Designing a minibinder for a Haploplasma modicum 3'-5' exonuclease

Target sequence: MFKHEEILVFDFETTGLSATNDQILEIGAAKYKKVNGNFQLVDELSLILNTDNPISEKITEITGITPQMQEKHGVSQNEGFNRLDSLINKDTLLIAYNIQFDLGFLLNFYYNNYDKNFKLENDILDIMAIYKDRHKFPHRLESGVLKYQINFPNTHRALDDVKATYALLLAMKEEKNNIEKYVNVIGFNKKYGVSGPKLDKVRYVAQYGGFGEIDKL

Starting binder: DEEEDLYLLRDVFENYRTPMSLEEIENIKKDVEDVLKKYDLSEEDKAMLYKLYGELVYRQSVILGN

Backbone model:
């Protein structure tokens, strides 16, 4: 599958879209380690984080996280950071769906809790880049779950989305075994540009949907 | 053409989840207006573009502190 010895699939629920002005509200992560050539689940993380501002009804509607859940289960931003960082080694392949979004929040998490000069050296994989090359709009995770008949709850809770993302990756690998070509590849909107942080090791590819752009490189 | 113009805005609506400047927001709003005026769109595509437009207005209000 991949040359990496470890992968981390992760997902953030947030109080908004701005990595610098909004906060991570929930962390979902699943860590897999290669054992005899196959990735095996070795750890999971599901955390609700405390935030500076109260959770609005709109955020609860989007995330499924109520102020009561946050009051009961919330941990500090710094504790959430330490827990997530403990799962990441320099050789860990970082995986998400629409990873540009999560990378913005991840880099800001390191900026606020570790080092303002932090540089992410890990390889990344955006599951959406694979899905966009194979299928026409829409390209949300829910569309992929439906397309490949994946039986996971669509609760929008972070760990559930992490599990769905991994299942989608495996289904796409079974369909066409070219998923390693997408390591360090991020798709972008030709007119409106790259939608997240720019990383030196990443190849940016304009994608529309269903045109196999990776095979044209 | 219509298919490309619609895809570009559909992709913004679905996946463009980074902060935008006031100028970027105004440019996308104008593009939405232009596409709505230029093409005879399905009701589904019009509804999506109206929702995108509303979200852009909301993002402007957040930036302006209103």

All structures and binding outcomes here come from prediction, and none has been measured.

1. Problem: How do D11Q, E14N and N15T, in the binder's first helix, affect the starting sequence? Solution: The predicted effect is strongly negative, and no reliable complex emerges. In the parent sequence, Asp11 and Glu14 form salt bridges with target Lys132 and Arg140, and Asn15 rests on target Met128. Neutral amides cannot supply those charges, a plausible cause, though the mutations are not tested separately.

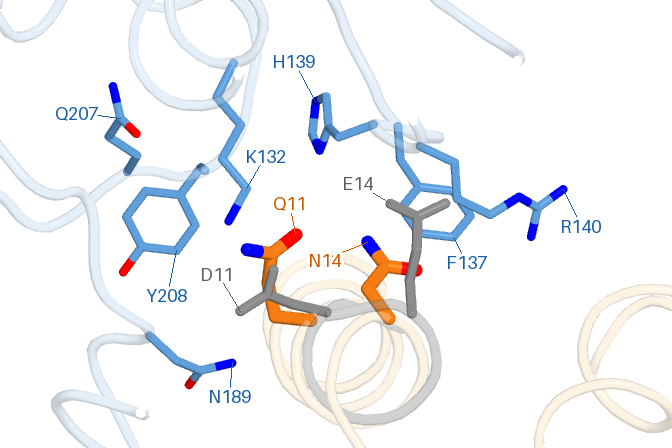
E14N and D11Q near target Lys132, Arg140 and Asn189, with old side chains gray, new ones orange and target residues blue. These views use one predicted model apiece and draw its polar contacts as dashes; the description keeps to bonds found in a majority of the models.

2. Problem: What follows from Y16F and P19L in the binder's loop, with I28K in its second helix? Solution: The design ranks far worse, and its placement is uncertain. Binder Tyr16 had hydrogen-bonded to the backbone of target Tyr192, Ile28 lay against that residue, and Pro19 touched target Ser18. Losing a hydroxyl, loosening the loop and charging a hydrophobic contact could each contribute.

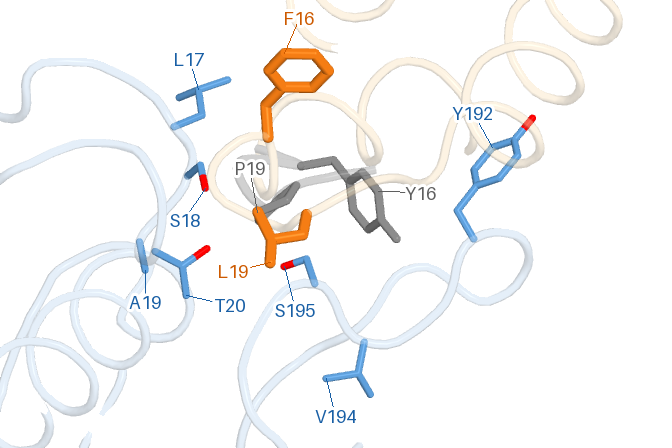
P19L and Y16F beside target Ser18, Tyr192 and Ser195.

3. Problem: How does the binder fare with the larger side chains of V12I and I28W? Solution: It scores below the parent sequence. Both positions pack against target Tyr192 before and after, so the contacts do not explain the drop. The extra bulk may fit less comfortably.

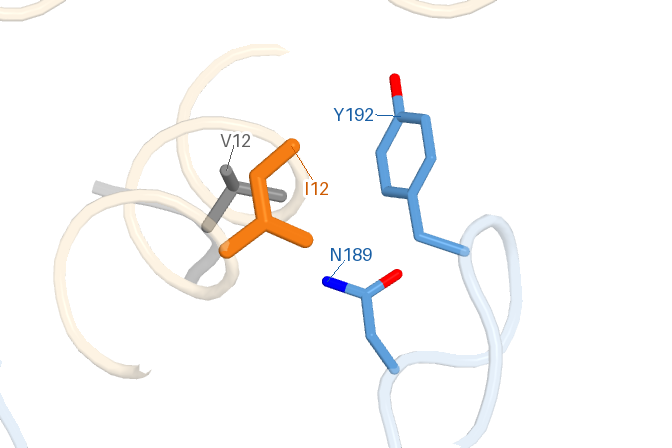
V12I with target Asn189 and Tyr192.

4. Problem: What do L9F and E14R do in the first helix? Solution: The pair is predicted to be highly deleterious, leaving no dependable binding mode. Binder Leu9 had packed on target Tyr192, while Glu14 paired with target Arg140 and hydrogen-bonded to the backbone of His139 and Arg140. Arginine would probably be repelled from a site so suited to a carboxylate.

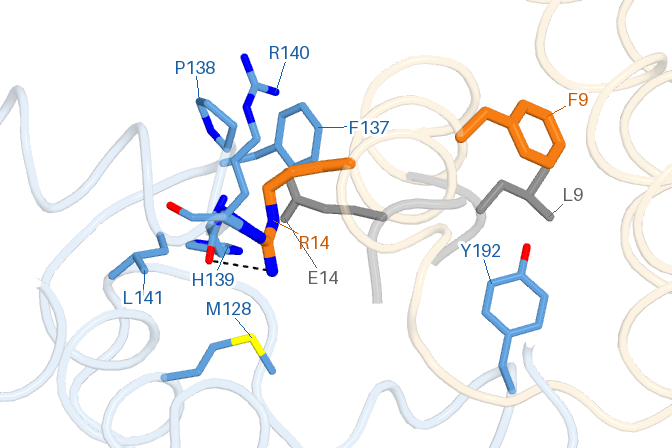
E14R and L9F with target Phe137, His139, Arg140 and Tyr192.

5. Problem: How do L8D in the first helix and T18S in the loop compare with the parent sequence? Solution: This design ranks better and becomes the parent sequence. Like leucine, binder Asp8 touches target Lys191, but it also meets Tyr192 and hydrogen-bonds to Asn189, which leucine did only through its backbone. Binder position 18 shifts its hydrogen bond from the backbone of target Ser195 to that of Gly196. An acid near Lys191 may help, but either mutation could be responsible.

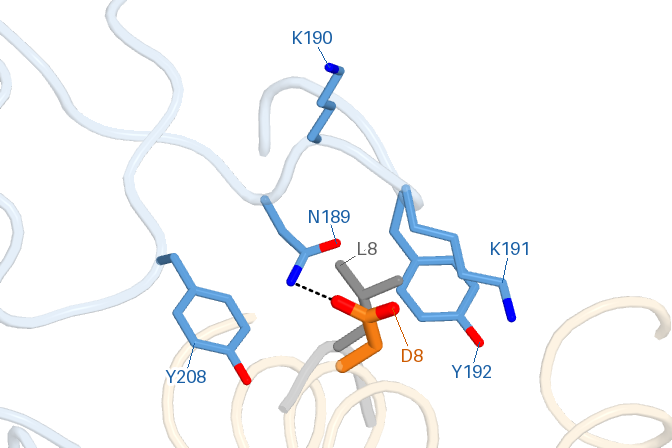
L8D among target Asn189, Lys191 and Tyr192.

6. Problem: What is the effect of D8E, Y16R and, in the second helix, E24Q? Solution: The binder is predicted to bind more tightly, and all three are carried forward. As it repositions, Gln24 hydrogen-bonds to the backbone of target Tyr192, Gly193 and Val194, where glutamate had no stable contact. An amide can donate hydrogen bonds that a carboxylate cannot, which may outweigh the loss at position 16: arginine gives up tyrosine's contacts and only grazes target Leu17. Binder Glu8 stays with target Asn189 and Lys191.

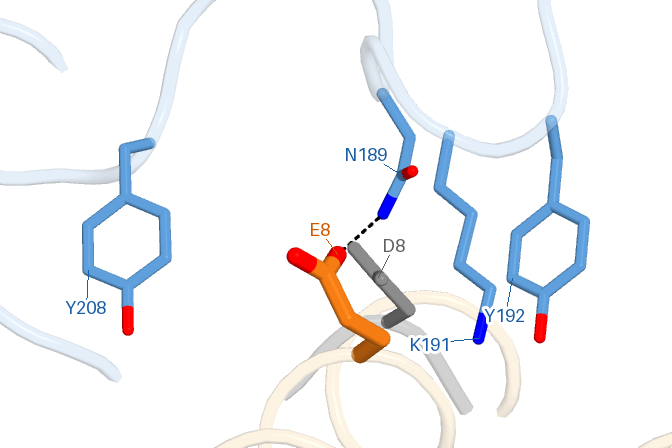
D8E near target Asn189, Lys191 and Tyr208.

7. Problem: What happens with E14Y and, in the third helix, R59E? Solution: The predicted effect is negative. Binder Tyr14 still lies against target Phe137 and Arg140, but without glutamate's salt bridge and backbone hydrogen bonds. Binder positions 59 and 17 also lose touch with target Leu17, so the cost may be shared.

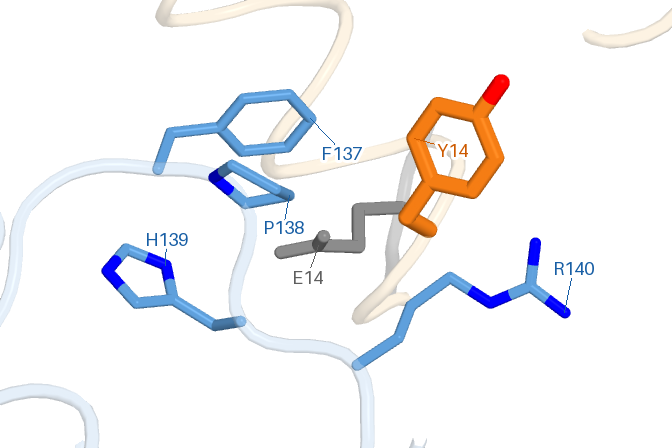
E14Y beside target Phe137, His139 and Arg140.

8. Problem: Where does a design with E14M and Q24G rank? Solution: It scores far below the parent sequence and cannot be placed with confidence. Methionine cannot form binder Glu14's salt bridge to target Arg140, and glycine has no side chain to reach the backbone of target Tyr192 to Val194. Two polar anchors are probably lost together.

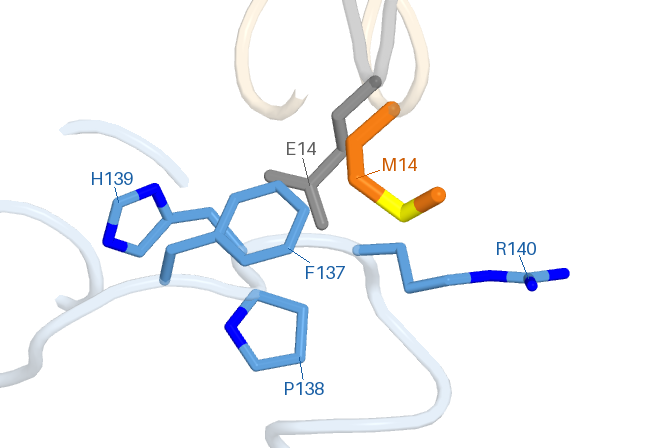
E14M with target Phe137, Pro138, His139 and Arg140.

9. Problem: How do the conservative mutations Y7F, V12L and I28L perform? Solution: The design ranks much worse, with no trustworthy model of the complex. Binder Tyr7 had packed on target Phe137 and Tyr208 and hydrogen-bonded to the Tyr208 backbone, while Val12 and Ile28 met target Tyr192. The missing hydroxyl or the altered branching may matter.

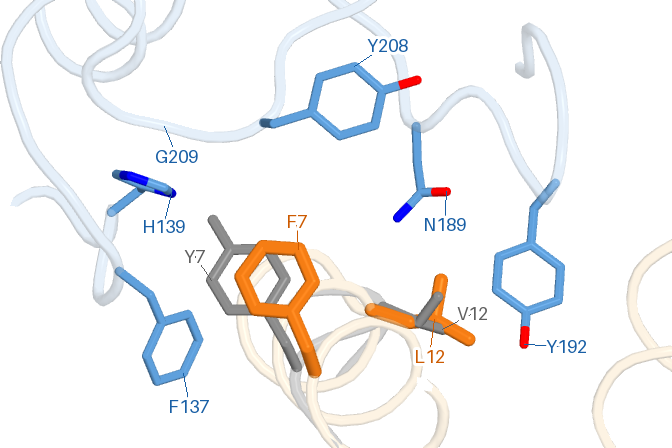
Y7F and V12L near target Phe137, Tyr192 and Tyr208.

10. Problem: What results when E14M is paired with Y7V? Solution: The binder is predicted to bind far more weakly. Its Val7 makes no lasting contact where tyrosine reached target Phe137 and Tyr208. Met14 touches target Phe137 and Arg140 but loses glutamate's polar bonds, suggesting that packing alone is insufficient here.

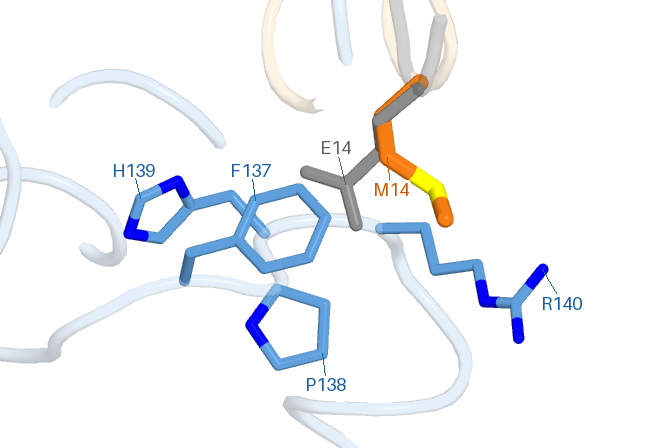
E14M alongside target Phe137 and Arg140.

11. Problem: Does the ranking move with R17Q in the loop and N27D in the second helix? Solution: It does, for the worse. Binder Gln17 keeps the packing on target Leu17 and Phe101 but lacks arginine's hydrogen bond to the backbone of target Phe12. Binder Asp27 meets target Tyr192 more fully than asparagine did, apparently without making up the difference.

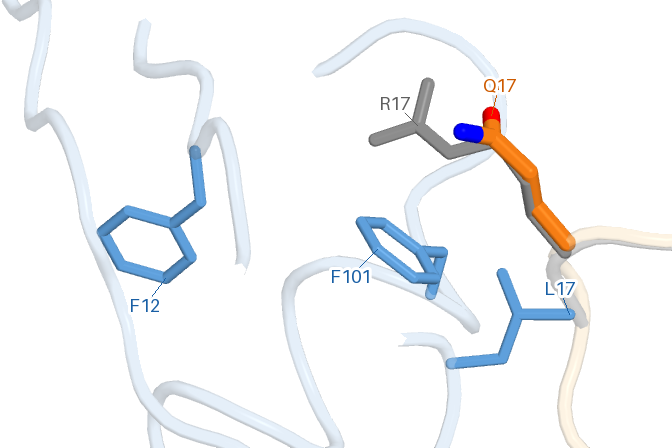
R17Q with target Phe12, Leu17 and Phe101.

12. Problem: What do Y7N, R17F and D31Y do across the first helix, loop and second helix? Solution: Their predicted effect is severely negative, and the binder's position is unresolved. They remove Tyr7's ring from target Tyr208, Arg17's hydrogen bond to target Phe12, and Asp31's salt bridge with target Lys191. Any of these could account for the fall.

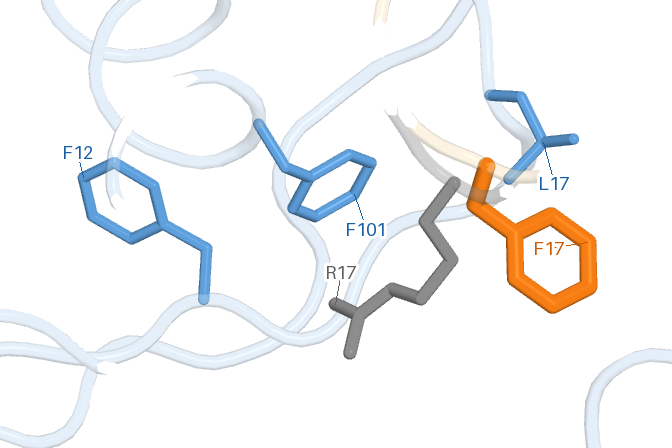
R17F near target Phe12, Leu17 and Phe101.

13. Problem: How does the first helix respond to the aromatic pair E8F and E14Y? Solution: The design scores below the parent sequence. Binder Phe8 adds packing on target Tyr208 but bonds to Asn189 only through its own backbone. Tyr14 again lacks the salt bridge to target Arg140, and the added nonpolar contact seems not to compensate.

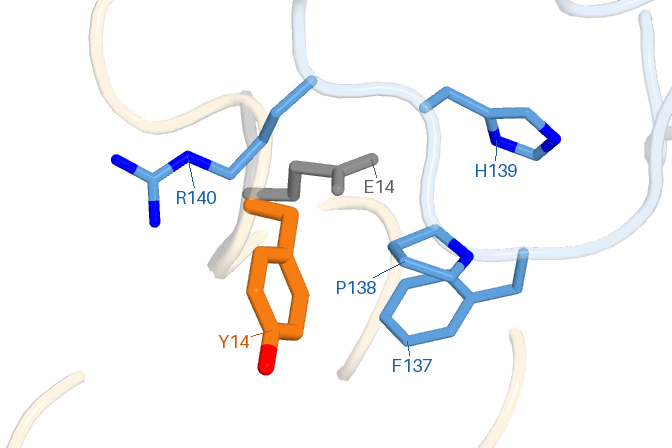
E14Y next to target Phe137 and Arg140.

14. Problem: What comes of restoring two starting residues with E8L and Q24E? Solution: The reversal is predicted to be deleterious. The binder shifts, and Glu24 loses glutamine's hydrogen bonds to the backbone of target Tyr192 to Val194. Leu8 still touches target Lys191 but has no polar side chain for Asn189. This fits the readings of designs 5 and 6 without separating the two positions.

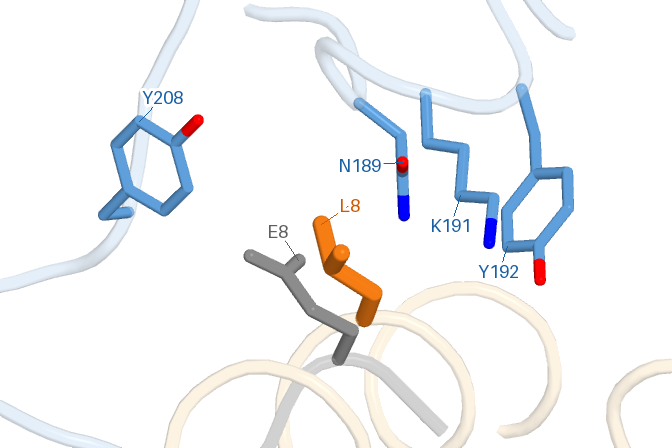
E8L with target Asn189, Lys191 and Tyr192.

15. Problem: What do N15T and R16Y do where the first helix meets the loop? Solution: They are predicted to be beneficial and enter the parent sequence. Binder Tyr16 packs on target Asn189 and Ser195 and hydrogen-bonds to the backbone of Asn189 and Gly193, far more than arginine managed. Thr15 keeps the contact with target Met128 and adds a bond from its backbone to Asn98. Its presence here suggests that N15T was not the main problem in design 1.

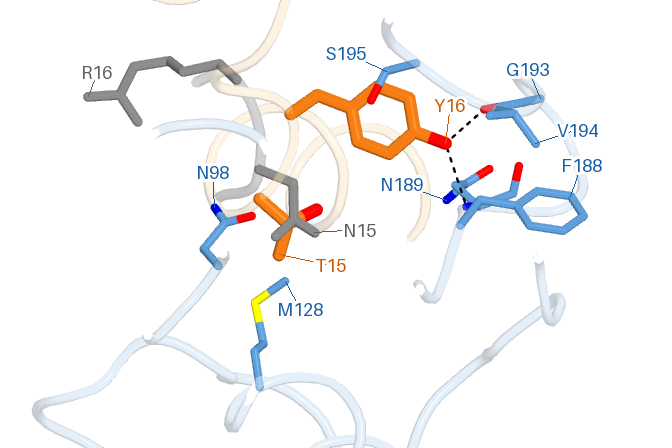
R16Y and N15T among target Asn98, Met128, Asn189, Gly193 and Ser195.

16. Problem: How do Y7F and V12N fare in the first helix? Solution: The design ranks far worse and yields no credible complex. Phenylalanine lacks binder Tyr7's hydroxyl, the likely link to the target Tyr208 backbone, and asparagine puts a polar group where Val12 packed on target Tyr192. As in design 9, the two positions change together, so neither can be singled out.

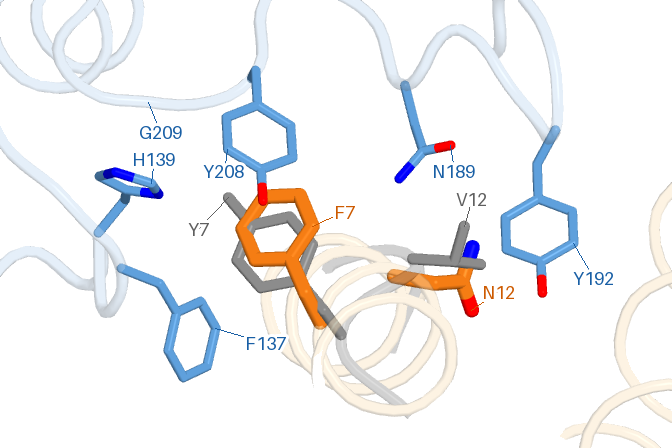
Y7F and V12N with target Phe137, Tyr192 and Tyr208.

Design 15 is the best overall and ranks far above the start, from which it differs by L8E, N15T, T18S and E24Q.

Final binder: DEEEDLYELRDVFETYRSPMSLEQIENIKKDVEDVLKKYDLSEEDKAMLYKLYGELVYRQSVILGN

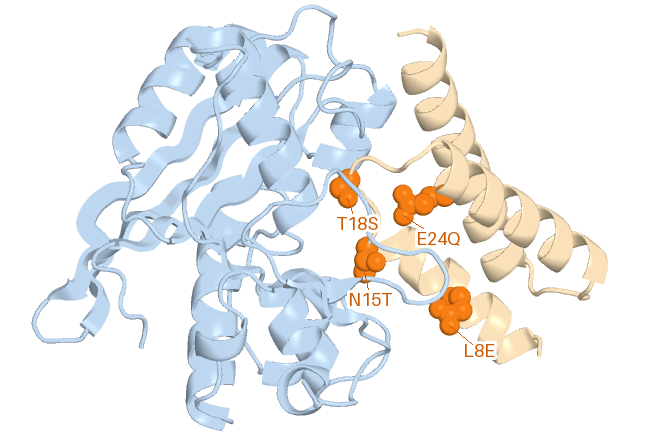
The final complex, with the target pale blue, the binder pale orange and side chains that differ from the start as orange spheres.

The predictions favor acidic binder residues facing the target's positive charges: Glu14 at Arg140, Asp11 at Lys132, and Asp31 and Glu8 near Lys191. They favor tyrosine at binder position 7, against target Phe137 and Tyr208, and at position 16, where it joins Gln24 in bonding to the backbone of the target loop around Gly193. The aliphatic binder residues Leu9, Val12 and Ile28 suit target Tyr192, while binder Thr15, Arg17 and Ser18 cover target Met128, Phe101 and Ser195. Since mutations always come in groups, each preference is an inference. The predictions disfavor removing or reversing the charge at binder position 14, replacing Tyr7 even with phenylalanine, losing the amide at 24, and putting larger, differently branched or polar side chains at 12 and 28.